# Nanobody edits against a Thermus SWIM-type domain-containing protein

Target, a SWIM-type domain-containing protein from Thermus: MPLKERLFQTLSKLEKAKALLGKVHPVAGMDGIFVVESEAQPGKRYLVDLEAETCTCPAYAQGKTRPCKHQVAVVLSLWLREKRERAQARTEARAAERPVA

Starting nanobody (numbered sequentially, not by an antibody scheme): QVQLQESGGGLVQAGGSLRLSCAASGHVSSIDIMGWFRQAPGKEREFVGAILWRGSGTSYADSVKDRFTISRDNAKNTVYLEMNNLKPEDTAVYYCAAATELRGTTLSASNFDYWGQGTQVTVSS

Co-folded model of the target and the binder:
Amino acid sequence: MPLKERLFQTLSKLEKAKALLGKVHPVAGMDGIFVVESEAQPGKRYLVDLEAETCTCPAYAQGKTRPCKHQVAVVLSLWLREKRERAQARTEARAAERPVA
Amino acid sequence: QVQLQESGGGLVQAGGSLRLSCAASGHVSSIDIMGWFRQAPGKEREFVGAILWRGSGTSYADSVKDRFTISRDNAKNTVYLEMNNLKPEDTAVYYCAAATELRGTTLSASNFDYWGQGTQVTVSS
Repeated sequence: MPLKERLFQTLSKLEKAKALLGKVHPVAGMDGIFVVESEAQPGKRYLVDLEAETCTCPAYAQGKTRPCKHQVAVVLSLWLREKRERAQARTEARAAERPVA
Repeated sequence: QVQLQESGGGLVQAGGSLRLSCAASGHVSSIDIMGWFRQAPGKEREFVGAILWRGSGTSYADSVKDRFTISRDNAKNTVYLEMNNLKPEDTAVYYCAAATELRGTTLSASNFDYWGQGTQVTVSS
């Protein structure tokens, strides 16, 4: 597969995952387990297990798309959370280092 | 449809151990999460623990953490609850439950679709 085509597929999957960011929810009490709301079927939810690298959605279950957009959305949501947390820690560290008058 | 049958309950002395089994039948491929709940007389049904049907995730109530272990044998469509260092306060009817689609983000009883009939565990002092 040509480079452009491979990268377009990756970029398209990232765009689909970005649309899911508000629909990713951790399962309380289960580390690394997430529920992702379906865009196509209101009320439908899929279970993502990060450690096993699985999703219960049809695209993943049928082997059509791996990783699926739901898995990418979970990882993207964690990556963005980590970015915010690192930025906040730097702000707090700088505030704590200010000279006392 | 999913059918669940618990077994392995009984009378045990405090400090003892017991292993419960829950055999699933029917449309077992639709199961996402298996859970264990318990209900003592005059009390509400309470969460004990849960395990993913596929994958490795588990969760336990704080009151049983480090004493109870949930495991799974997919070849037998069975989940187990290994209970160690049992206390009189663990006396209850224990229920197996299955969620075929988790409707919430919590492991509350209302999010489990199918239930077994329960098995009695009695811990004597």

All structures and effects described here are computed predictions, and no binding was measured.

## G57V + G104H

G57V + G104H, in CDR2 and CDR3, is predicted to boost binding over the starting design. G57 only grazes the target, whereas valine rests against the target's hydrophobic M30 and I33. H104 makes no steady contact. Elsewhere, the binder's L52 gains target L47 and its L102 gains V35 and L47, while hydrogen bonds from binder S56 and E101 disappear. Added nonpolar contact is a plausible cause, though this candidate cannot separate the edits. It becomes the template, the design on which further edits are made.

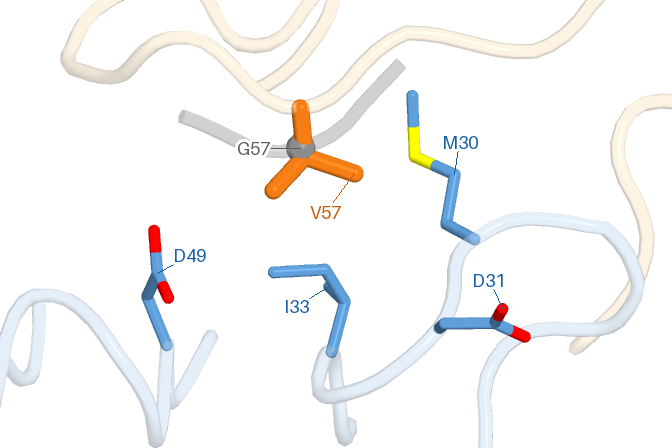
G57V, with the old residue in gray, the new side chain in orange, and target M30, D31, I33 and D49 in blue. Dashes in these pictures mark polar contacts in a single prediction; some don't hold up in repeat predictions, and the text doesn't count them.

## L102D

In CDR3, L102D is predicted to be deleterious. Leucine lies against target V35, R45 and L47, and its backbone hydrogen-bonds to R45. Aspartate keeps only faint contact with G43, K44 and R45, forming no salt bridge despite the nearby positive charges. A small charged group probably suits this largely nonpolar spot poorly, and the template keeps leucine.

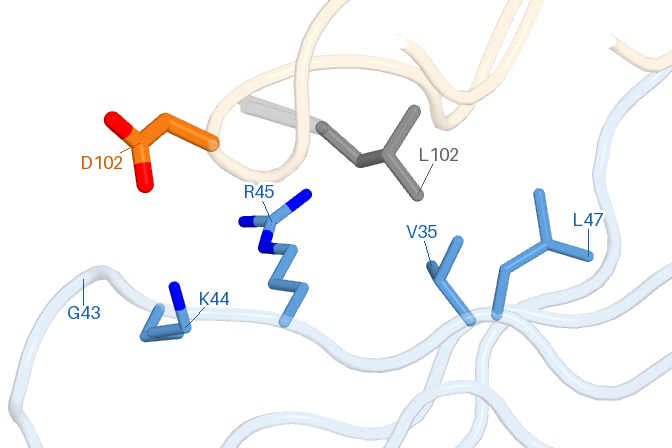
L102D with target V35, G43, K44, R45 and L47.

## L52N

The CDR2 candidate L52N is expected to be a weaker binder than the template. Leucine spans target M30, I33, L47 and D49. Asparagine retains I33 and hydrogen-bonds to D49, but gives up M30 and L47, and binder L102 also loses L47. The new bond apparently does not repay the lost hydrophobic contact, so the edit is dropped.

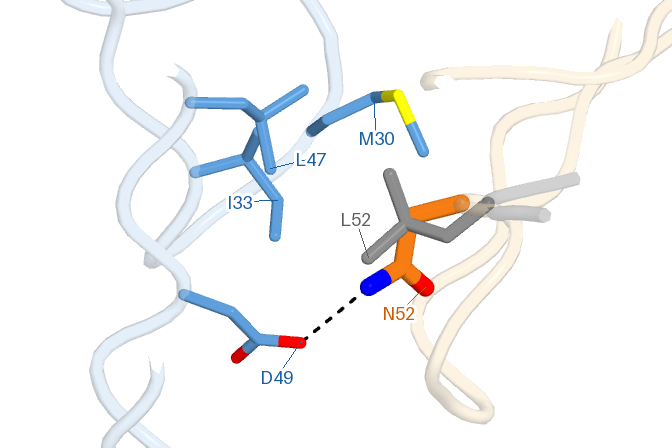
L52N with target M30, I33, L47 and D49.

## L52I

L52I is predicted to be beneficial. Isoleucine holds on to target M30 and I33 but, in this model, leaves L47 and D49, while binder V57 gains contact with target E51. The shorter contact list does not itself explain the gain; the branched side chain may fit the hydrophobic patch better. I52 joins the template.

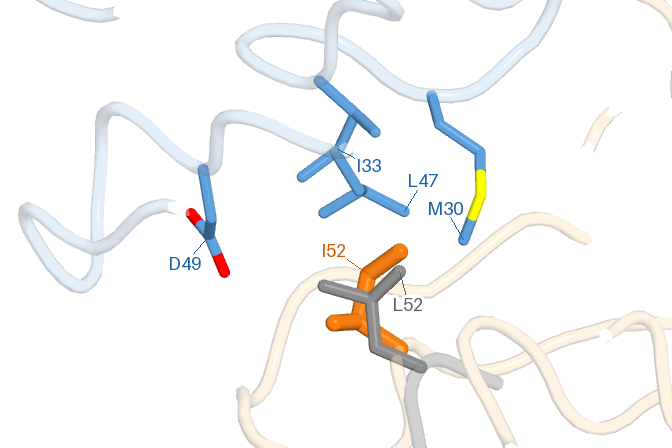
L52I with target M30, I33, L47 and D49.

## D32H

With D32H in CDR1, the nanobody is expected to be a stronger binder. Aspartate contacts only target L47. Histidine keeps that contact, reaches target T56 and forms a hydrogen bond with it. A largely uncharged ring with polar nitrogens plausibly suits a site that pairs a leucine with a hydroxyl group. The edit is carried forward.

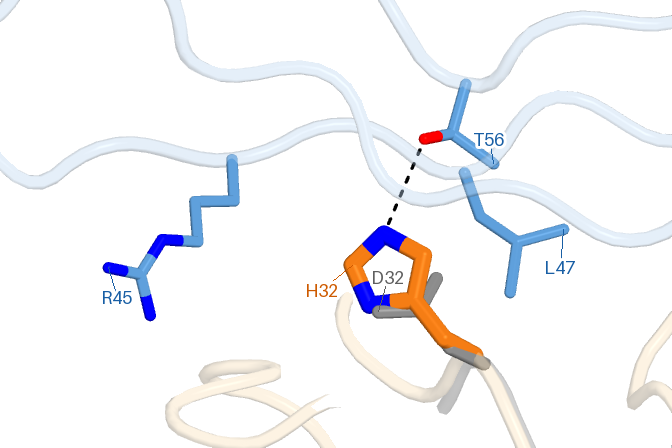
D32H with target R45, L47 and T56.

## G55T

G55T, in CDR2, is predicted to diminish binding sharply. Glycine only skims target D49, while threonine hydrogen-bonds to it and presses against both D49 and target A52. However, binder H32 loses its bond to T56, and the binder's I33 comes away from target M30 and L47. A side chain here may shift the nanobody or strain a turn that needs glycine's flexibility. G55 stays.

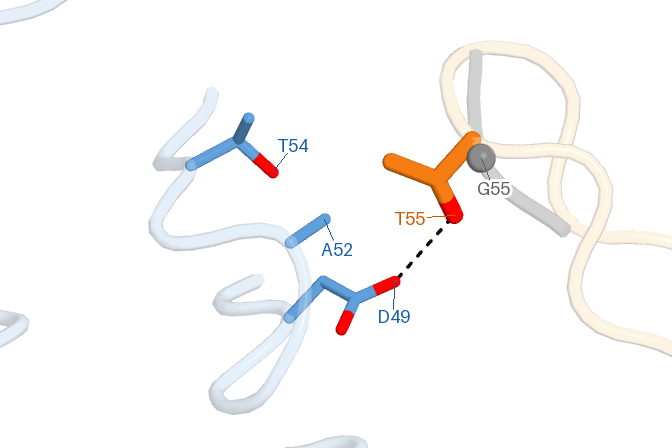
G55T with target D49, A52 and T54.

## L102W

L102W is predicted to be neutral. Tryptophan sits only loosely near target V27, V35, R45 and L47, without leucine's close fit or backbone hydrogen bond. The bond from binder H32 to T56 is also lost, as are some hydrophobic contacts. In exchange, binder E101 forms a salt bridge with target K44 and binder R103 leans on R45. These changes may cancel out, and the template is unchanged.

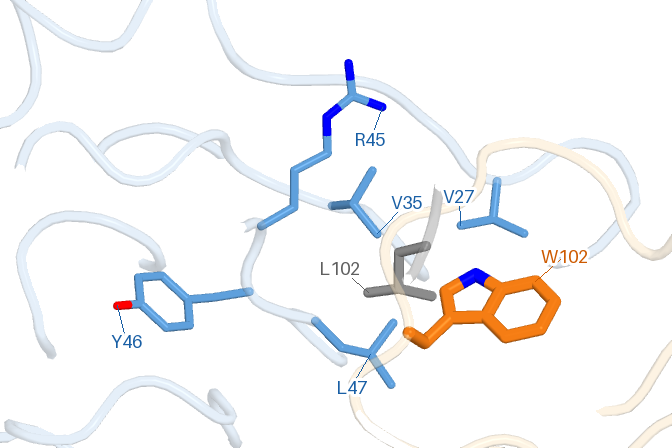
L102W with target V27, V35, R45, Y46 and L47.

## H32Y

A predicted drop in binding follows H32Y. Tyrosine still touches target T56 but loses histidine's hydrogen bond to it and the contact with L47. Binder I52, which reaches L47 in the current template, loses it too, although L102 picks up target Y46. The longer ring probably cannot serve both L47 and T56, so histidine is retained.

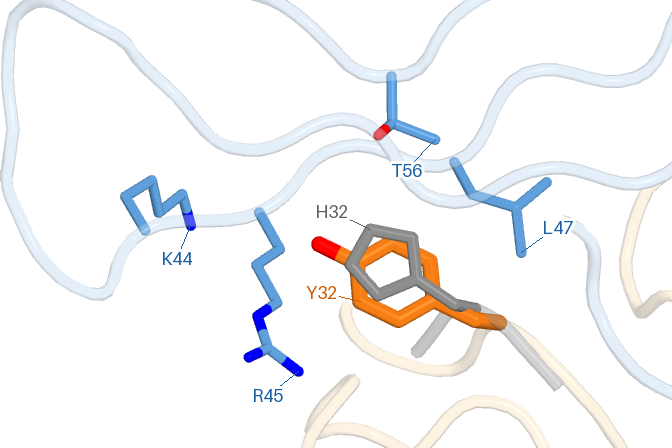
H32Y with target K44, R45, L47 and T56.

## T105Y

The CDR3 edit T105Y is predicted to leave binding about the same. Both residues contact target H25 and V35 and make a backbone-to-backbone hydrogen bond with A28. Tyrosine adds a hydrogen bond to H25, with no evident benefit. The shared backbone pairing may matter more than the side chain, and the template keeps threonine.

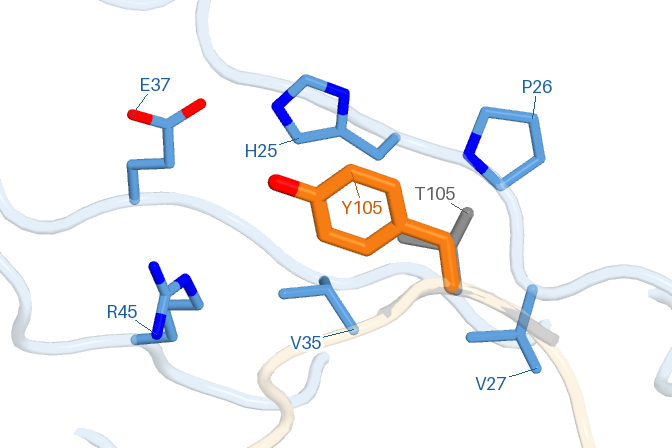
T105Y with target H25, P26, V27, V35, E37 and R45.

## I51Y

I51Y, in CDR2, is predicted to be strongly deleterious. Neither side chain does more than brush target M30, and the losses appear elsewhere: binder H32 gives up L47 and its bond to T56, and binder I33 leaves M30. Binder S59 and L102 gain M30 and V27, respectively. The effect seems indirect, perhaps because the rigid ring displaces neighboring loops. The edit is discarded.

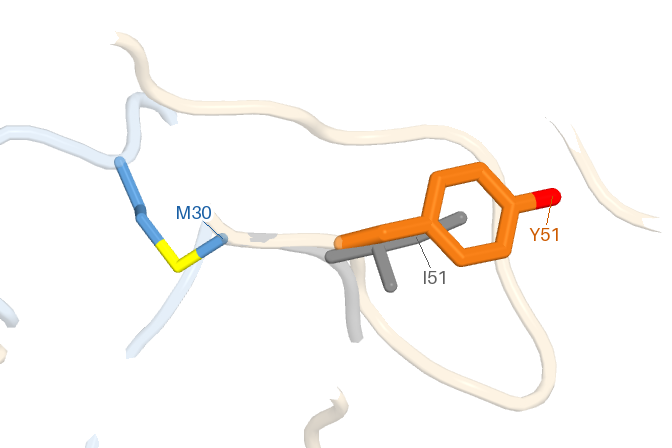
I51Y with target M30.

## I51E

I51E also gives what is expected to be a weaker binder, though the drop is smaller. Glutamate, like isoleucine, hardly meets target M30. Binder V57 loses contact with the target's E51, while binder S59 gains M30. These small shifts offer no clear explanation, and isoleucine remains in the template.

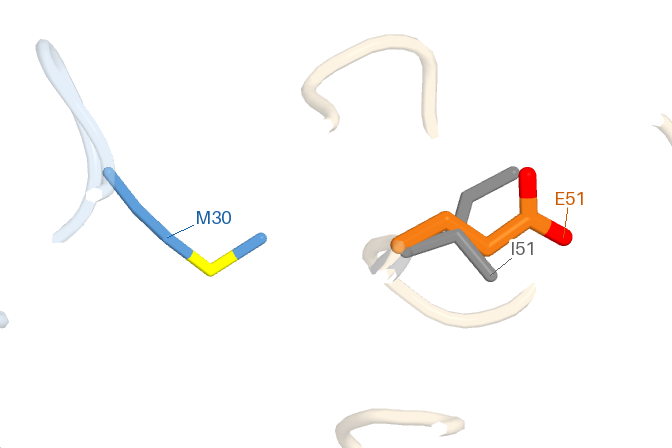
I51E with target M30.

## S56D + L107F

Together, S56D in CDR2 and L107F in CDR3 are predicted to diminish binding. Serine makes little contact with target E51, and aspartate puts a like charge close to it. Phenylalanine keeps leucine's contact with target M30 and adds V27, but binder I33 loses M30 and binder T105 loses H25. Charge repulsion or crowding by the ring could be responsible, and the pairing leaves this open. Neither edit is kept.

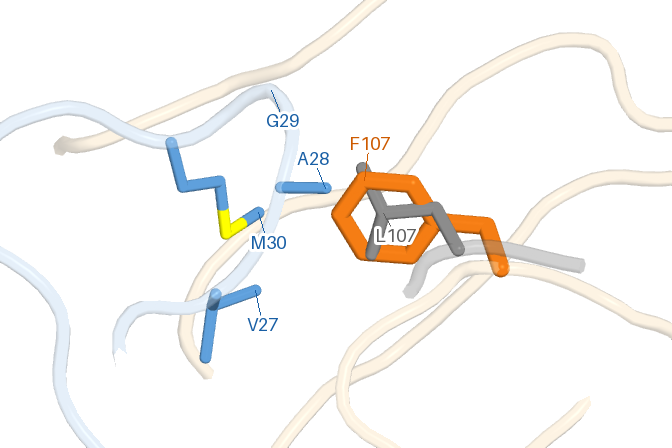
L107F with target V27, A28, G29 and M30.

## I51R

For I51R, the predicted effect is neutral. Arginine has the same marginal contact with target M30 as isoleucine, and nothing else changes at the interface. Since it is both large and charged, size or charge alone cannot account for the tyrosine and glutamate results. The template stays as it is.

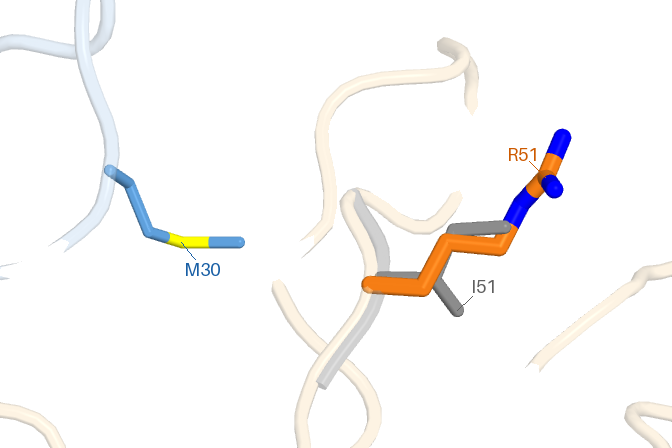
I51R with target M30.

## H32D + L102F

H32D + L102F is expected to bind about as well as the template. Restoring aspartate removes the bond to target T56 and loosens contact with L47. Phenylalanine keeps V35 and adds V27, but lacks leucine's contacts with R45 and L47; binder R103 now lies against R45. Because histidine was favored over aspartate earlier, phenylalanine may be compensating, though it is not tested alone. The pair is not adopted.

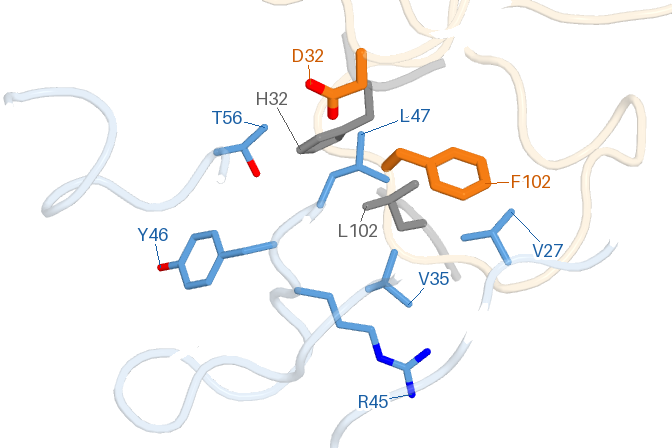
H32D + L102F with target V27, V35, R45, Y46, L47 and T56.

## I52M + S59Y

The CDR2 pair I52M + S59Y yields what is expected to be a much weaker binder. Methionine retains isoleucine's contacts with target M30, I33 and L47 and extends to D49. Tyrosine rests against target G29, replacing serine's hydrogen bond to that backbone. Binder H32 also loses its bond to T56, binder I33 loses M30, and binder L102 loses its close fit against R45. The extra bulk may unseat the interface, but neither edit can be singled out. Both are dropped.

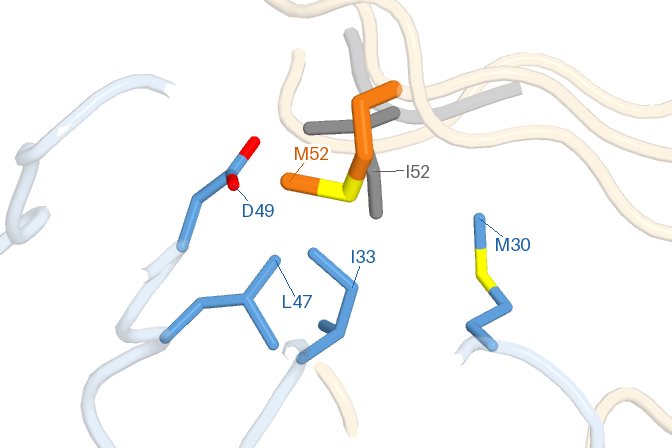
I52M with target M30, I33, L47 and D49.

## V57A

V57A is predicted to be deleterious. Valine touches target M30, I33 and E51, whereas alanine reaches only I33. Binder I33 also loses M30, although S59 gains it. This single edit supports a role for valine's branched side chain in covering the hydrophobic patch, and V57 stays.

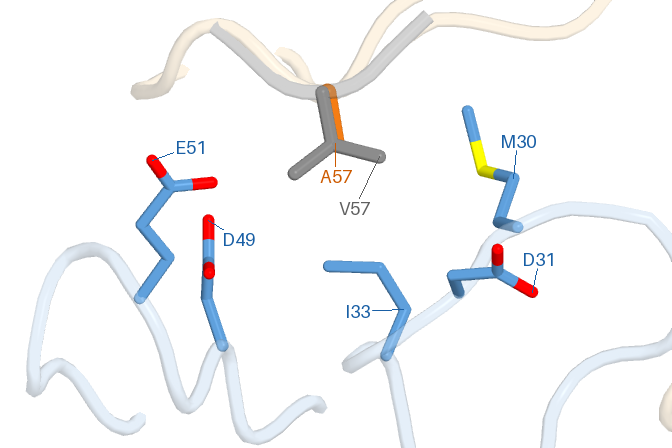
V57A with target M30, D31, I33, D49 and E51.

## V57S + H104G

Binding is predicted to diminish with V57S + H104G. Serine, like alanine, keeps target I33 but loses M30 and E51. At binder position 104, histidine and glycine both have only slight contact with target R45. The resemblance to V57A suggests that losing valine is the main cost, although a contribution from position 104 cannot be excluded. The template keeps both residues.

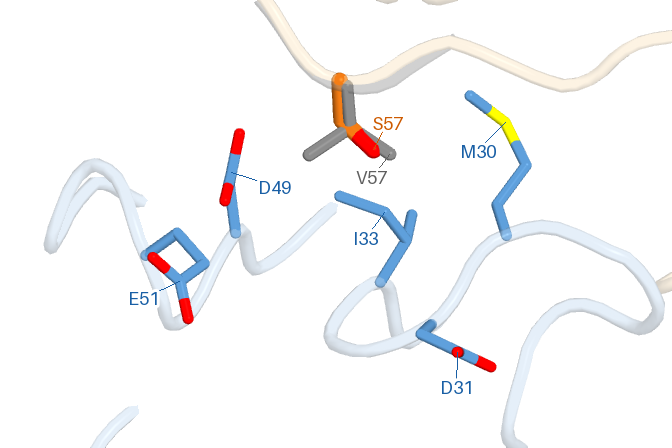
V57S with target M30, D31, I33, D49 and E51.

## R103Q

R103Q, in CDR3, is predicted to be neutral. Arginine makes a backbone hydrogen bond to target R45, while glutamine has only glancing contact with G43 and R45. Neither that bond nor the positive charge appears essential here. The edit is not carried forward.

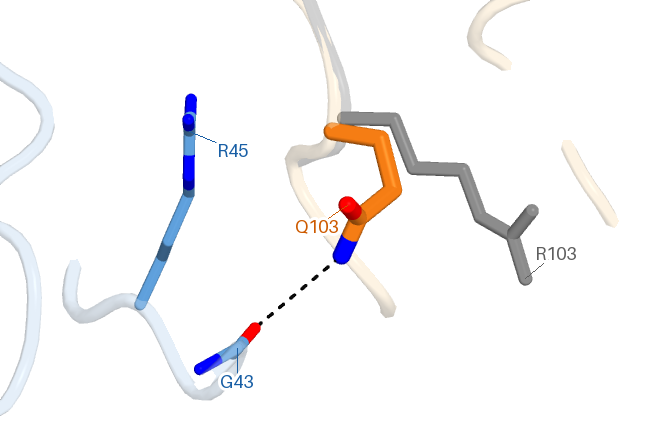
R103Q with target G43 and R45.

## Final design

The best design carries D32H + L52I + G57V + G104H. It is expected to be a much stronger binder than the starting nanobody, and its interface is modelled with confidence.

Final sequence: QVQLQESGGGLVQAGGSLRLSCAASGHVSSIHIMGWFRQAPGKEREFVGAIIWRGSVTSYADSVKDRFTISRDNAKNTVYLEMNNLKPEDTAVYYCAAATELRHTTLSASNFDYWGQGTQVTVSS

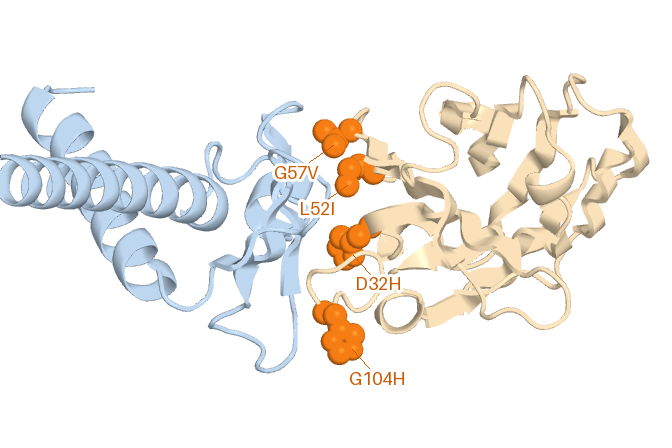
The final complex, with the target in pale blue, the binder in pale orange and the side chains that differ from the start as orange spheres.

## What the target wants from a binder

The predictions favor compact hydrophobic side chains over the target's M30, I33, V35 and L47. The binder supplies these through I33, I52, V57, L102 and L107. Isoleucine is preferred to leucine or asparagine at position 52, and valine to alanine at 57. Position 102 accepts leucine or tryptophan, and possibly phenylalanine, but not aspartate.

Among the polar contacts, histidine is favored at binder position 32, where it touches target L47 and hydrogen-bonds to T56. Binder S59 bonds to the backbone of target G29, and the CDR3 backbone bonds to target A28 and R45. Binder positions 103 and 105 tolerate the substitutions tried, and H104 has no demonstrated role of its own.

The models argue against threonine in place of binder G55, tyrosine at 32, and tyrosine or glutamate at 51, even though that position scarcely meets the target. With less certainty, because they come from paired edits, they also discourage an acidic residue near target E51 and added bulk at binder positions 52 and 59. A new hydrogen bond to target D49 is not favored when it comes at the expense of hydrophobic contact with M30 and L47.